Biochemist: The target is ORF030: MPLQLKSIDYKKLEDYIENLDDYRRELKFREYEILSNHEPINPEGGRPNIVGRPTEDQVIKLNRDHLYRRLYDVVKGTEEYLSQCDEFALELFRLKYWDKPADCNTWDNIAERYHYSKTSILRWRNAQLDKLAKKIGYL

The starting binder is an antibody Fv: VH: QVQLVQSGAEVKKPGASVKVSCKAFGYNFELNLIHWVRQAPGQGLEWVGWITPFDGDTNYAQKFQGRVTMTRDTSISTAYMELSRLRSDDTAVYYCARTNPRIGALDIWGQGTMVTVSS VL: DIQMTQSPSSVSASVGDRVTIACRASESISKDLNWYQQRPGKAPQLLIYAASNLHSGVPSRFSGSGSGTDFTLTINSLQPEDFATYYCQQFKKGTVTFGGGTKLEIK

Where do they meet?

Structural biologist: All structures and binding outcomes here are computed, not measured. Numbering runs sequentially along each chain, without an antibody scheme.

The site is mostly helical. Heavy-chain Leu31 and Pro101 rest against target Phe88 and Tyr116, and heavy-chain Phe54 covers target Arg123, Trp124 and Ala127. Heavy-chain Asp55 and Arg102 form salt bridges with target Arg123 and Glu91, respectively, while light-chain Phe91 meets target His115. This design is our first reference.

Biochemist: What happens with heavy-chain D55E and P101F?

Structural biologist: Predicted binding is much weaker. Besides its salt bridge, Asp55 hydrogen-bonds to target Ser120, and Pro101 sits among target aromatics. Larger side chains may not fit, but the mutant cannot be placed reliably, so its contacts are unknown.

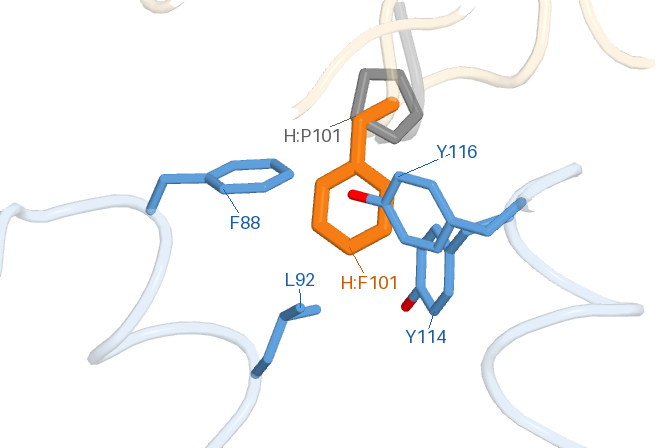
Heavy-chain P101F overlaid on the reference pose, with the old side chain gray, the new one orange, and target Phe88, Tyr114 and Tyr116 blue. Each close-up shows one of several predicted models, with close polar atoms joined by dashes; the text counts only contacts that most of the models share.

Biochemist: And heavy-chain D57T?

Structural biologist: It underperforms in silico. This position's hydrogen bond moves from target Ser117 to Ser120, and heavy-chain Leu33 gains contact with target His115. The carboxylate may be the better partner for these hydroxyls, so aspartate stays.

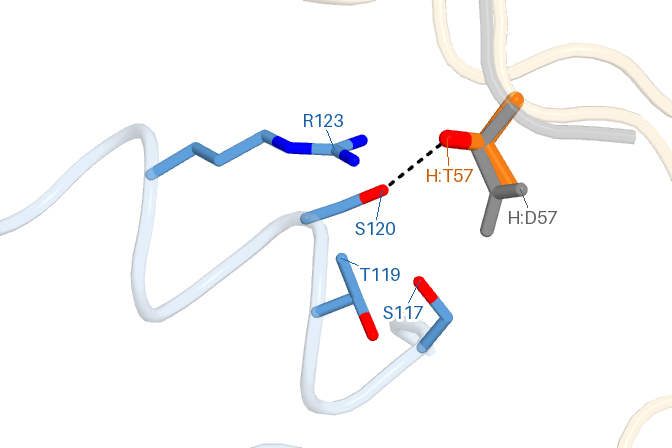
Heavy-chain D57T beside target Ser117 and Ser120.

Biochemist: What about heavy-chain F54V with R102W?

Structural biologist: Predicted affinity falls sharply, and no dependable pose emerges. The mutant gives up both the ring against target Trp124 and the charge facing target Glu91. Either loss could matter.

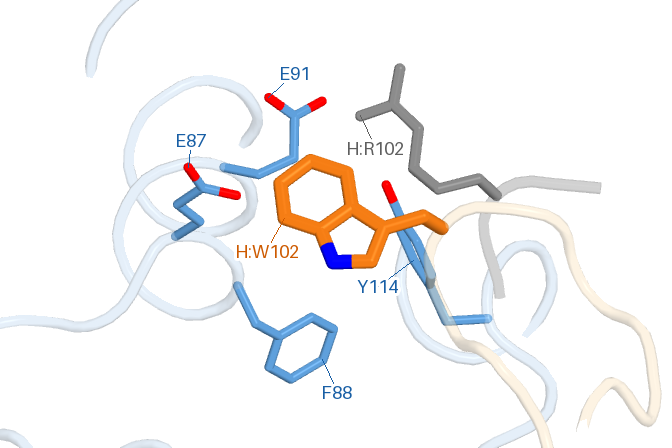
Heavy-chain R102W near target Glu87, Phe88 and Glu91.

Biochemist: Heavy-chain L31I with R102V?

Structural biologist: The modelled interaction gets weaker. Leu31 packs against target Phe88, Tyr116, Ser120 and Trp124; isoleucine keeps only the Phe88 packing, with a backbone hydrogen bond to Tyr116. Val102 loses the salt bridge and merely grazes target Arg113 and Tyr114. Side chains branching close to the backbone may cover this surface poorly.

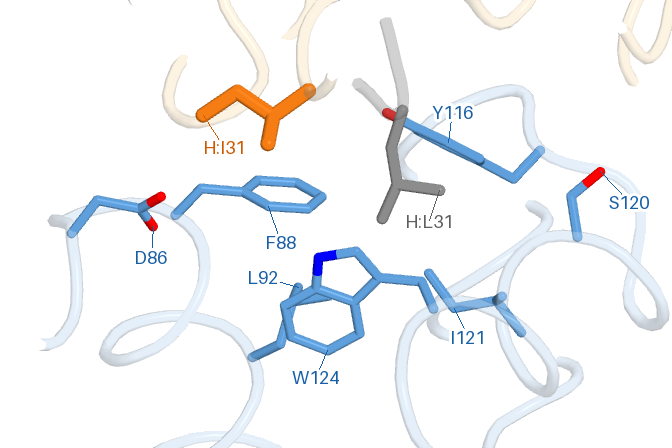
Heavy-chain L31I among target Phe88, Tyr116, Ser120 and Trp124.

Biochemist: How do heavy-chain T52R and D57R fare?

Structural biologist: They underperform badly in silico. Thr52 lies against target Ser120, and Asp57 hydrogen-bonds to target Ser117. Long cations might crowd these serines or repel target Arg123, though there is no trustworthy pose to check.

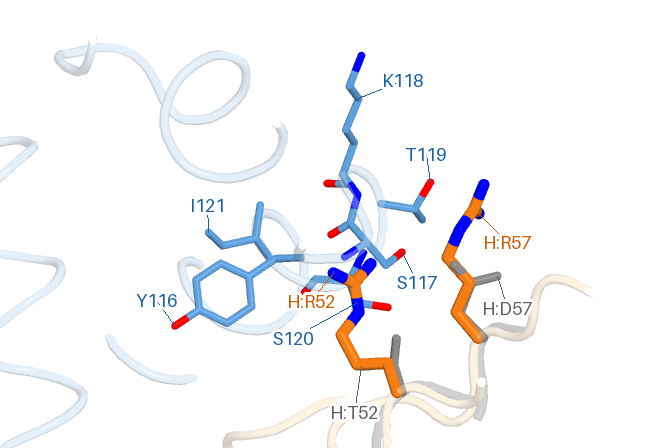
Heavy-chain T52R and D57R overlaid on the reference pose near target Tyr116, Ser117 and Ser120.

Biochemist: And heavy-chain G104L with light-chain G94K?

Structural biologist: Predicted affinity rises sharply, making this mutant the reference. Neither glycine offers much contact. Now heavy-chain Leu104 packs against target Tyr114 and His115, while light-chain Lys94 forms a salt bridge with target Glu112, leans on His115 and hydrogen-bonds to the Tyr116 backbone. Filling unused space probably helps, though the credit cannot be divided.

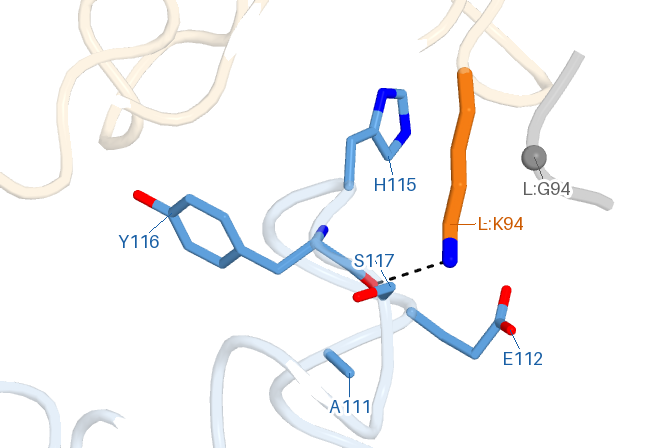
Light-chain G94K beside target Glu112, His115 and Tyr116.

Biochemist: What of heavy-chain F54I with light-chain K94W?

Structural biologist: The modelled interaction gets far weaker, and the binder's placement becomes uncertain. Isoleucine lacks the flat face that Phe54 presents to the target helix, and tryptophan cannot replace lysine's salt bridge. Either could be responsible.

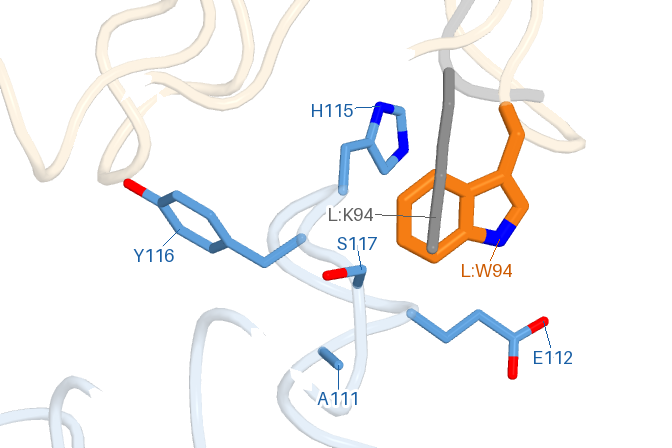
Light-chain K94W near target Glu112, His115 and Tyr116.

Biochemist: Heavy-chain F29W with R102L?

Structural biologist: This mutant outperforms the reference in silico and replaces it. Arg102's salt bridge to target Glu91 and hydrogen bond to the Glu87 backbone give way to leucine packing against target Glu87, Phe88 and Glu91. Nonpolar contact can apparently stand in for the charge pair. Position 29 has no consistent target contact before or after, but could contribute indirectly. Elsewhere, some contacts go, including that of heavy-chain Leu104 with target His115.

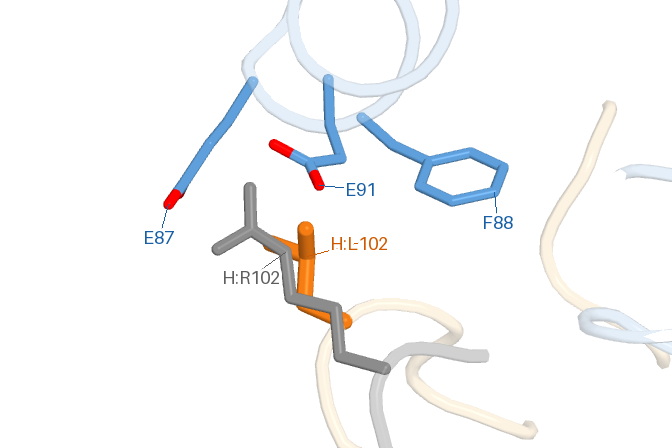
Heavy-chain R102L beside target Glu87, Phe88 and Glu91.

Biochemist: What do heavy-chain P101A and L104F do?

Structural biologist: Predicted binding is far weaker. Position 101 still meets target Phe88 and position 104 still meets target Tyr114, so their contacts explain little. Light-chain Phe91 does lose its packing against target His115. Removing proline's rigidity or adding a bulky ring might shift the loop.

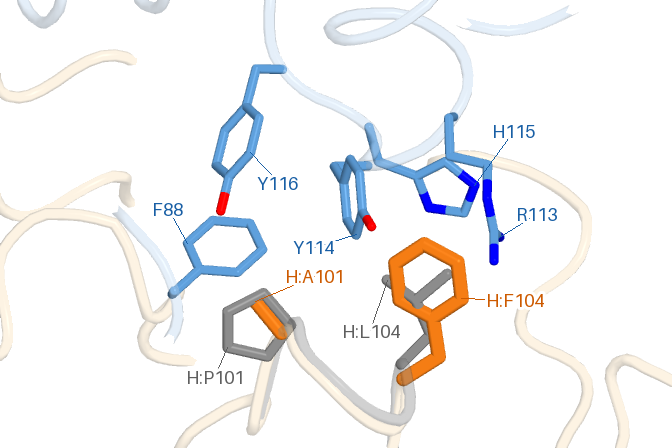
Heavy-chain P101A and L104F near target Phe88, Tyr114 and His115.

Biochemist: And heavy-chain F54M with light-chain K93R?

Structural biologist: Predicted affinity falls steeply. Methionine keeps contact with target Arg123 and Trp124 but loses Ala127, while light-chain position 93 only brushes target His115 either way. That suggests the missing ring is the cause, without isolating it.

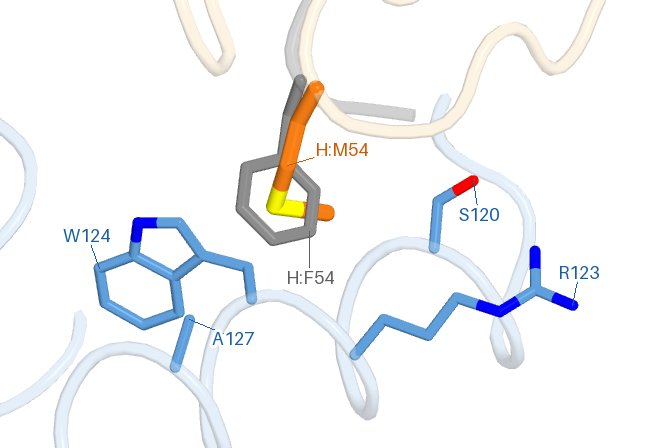
Heavy-chain F54M beside target Arg123, Trp124 and Ala127.

Biochemist: What about heavy-chain T52L alone?

Structural biologist: The modelled interaction gets stronger, and this becomes the reference. Both threonine and leucine lie against target Tyr116, so no new partner explains the gain. A larger nonpolar side chain plausibly suits that ring better than a small polar one or the charged arginine seen earlier.

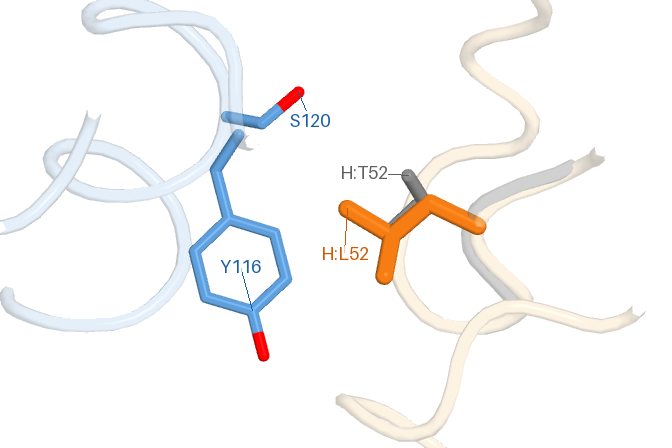
Heavy-chain T52L near target Tyr116 and Ser120.

Biochemist: Light-chain K93Q?

Structural biologist: Predicted binding is essentially unchanged, so lysine stays. Both side chains only skim target His115, and the charge seems to matter little here.

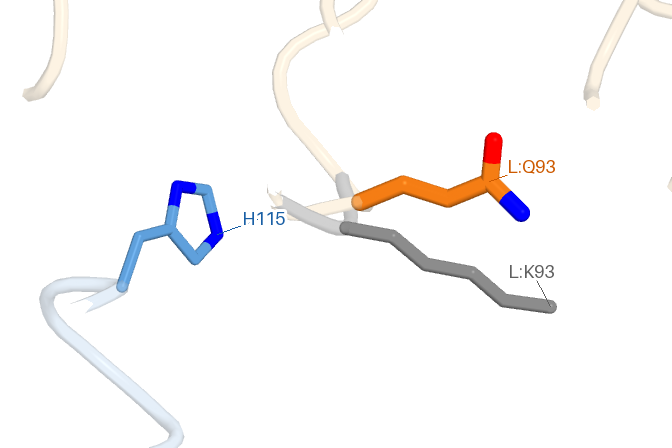
Light-chain K93Q beside target His115.

Biochemist: Heavy-chain L104Q with light-chain F91Y?

Structural biologist: The mutant roughly matches the reference in silico and is not carried forward. Glutamine still rests against target Tyr114, perhaps through its methylene groups. Tyrosine keeps the backbone hydrogen bond to target His115 but loses the packing. Opposing effects could be cancelling.

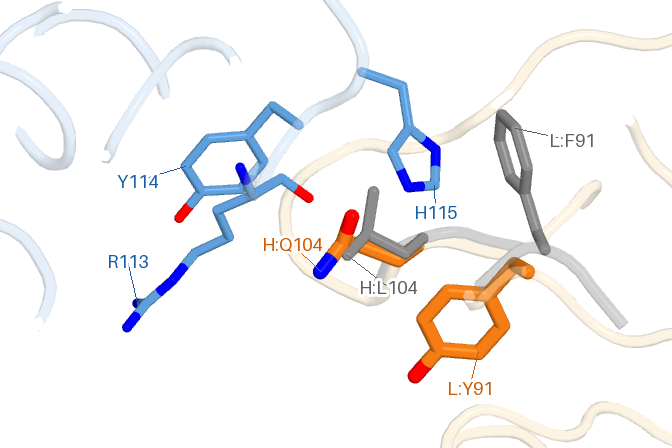
Heavy-chain L104Q and light-chain F91Y near target Tyr114 and His115.

Biochemist: And light-chain K94R?

Structural biologist: Predicted affinity holds about level, and the reference stands. By now Lys94 packs against target His115 without its earlier salt bridge, and arginine, also long and positive, does likewise.

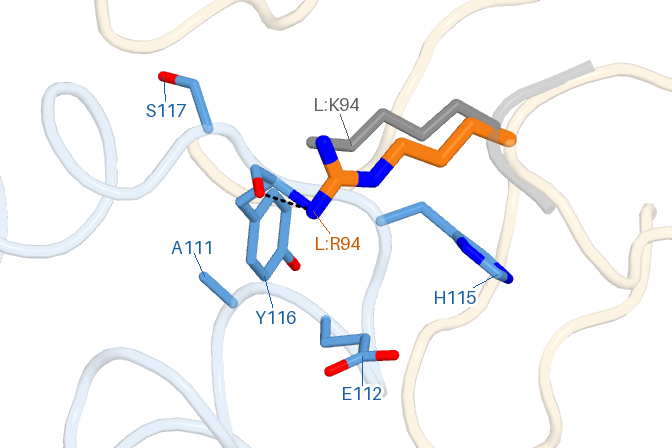
Light-chain K94R near target Glu112 and His115.

Biochemist: Which design is best overall?

Structural biologist: The one carrying heavy-chain F29W, T52L, R102L and G104L with light-chain G94K. Its interface is confidently modelled, and predicted binding is far stronger than at the start.

Its sequence is: VH: QVQLVQSGAEVKKPGASVKVSCKAFGYNWELNLIHWVRQAPGQGLEWVGWILPFDGDTNYAQKFQGRVTMTRDTSISTAYMELSRLRSDDTAVYYCARTNPLILALDIWGQGTMVTVSS VL: DIQMTQSPSSVSASVGDRVTIACRASESISKDLNWYQQRPGKAPQLLIYAASNLHSGVPSRFSGSGSGTDFTLTINSLQPEDFATYYCQQFKKKTVTFGGGTKLEIK

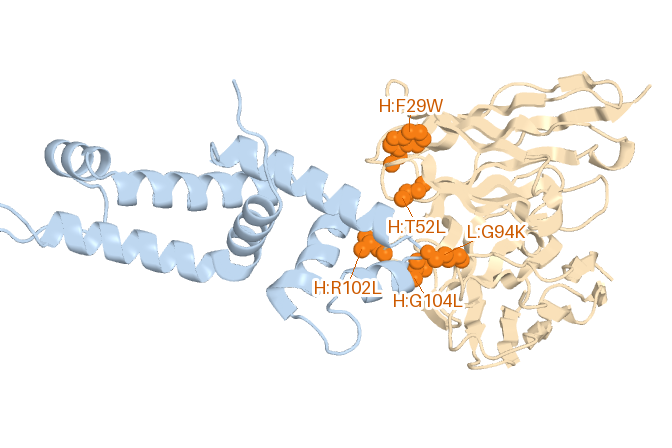
The whole final complex, with the target pale blue, the binder pale orange and the substituted side chains as orange spheres.

Biochemist: So what does this target want from a binder?

Structural biologist: The predictions favor nonpolar cover for its aromatics: heavy-chain Leu31, Pro101 and Leu102 on target Phe88, heavy-chain Leu52 on target Tyr116, and the ring of heavy-chain Phe54 across target Arg123, Trp124 and Ala127. Heavy-chain position 104 takes leucine, or perhaps glutamine, against target Tyr114. Target His115 is met by light-chain Phe91 and a long, positive side chain at light-chain position 94.

Polar contacts persist alongside, pairing heavy-chain Asn28 with target Asp86, heavy-chain Glu30 with target Trp124, and heavy-chain Asp55 with target Ser120 and Arg123.

On the heavy chain, the predictions disfavor D57T and, less certainly because the substitutions come in pairs, replacing Leu31, Phe54, Asp55 or Pro101. The same caution applies to arginines at heavy-chain 52 and 57, valine at heavy-chain 102, and bulky aromatics at heavy-chain 102 and 104 or light-chain 94.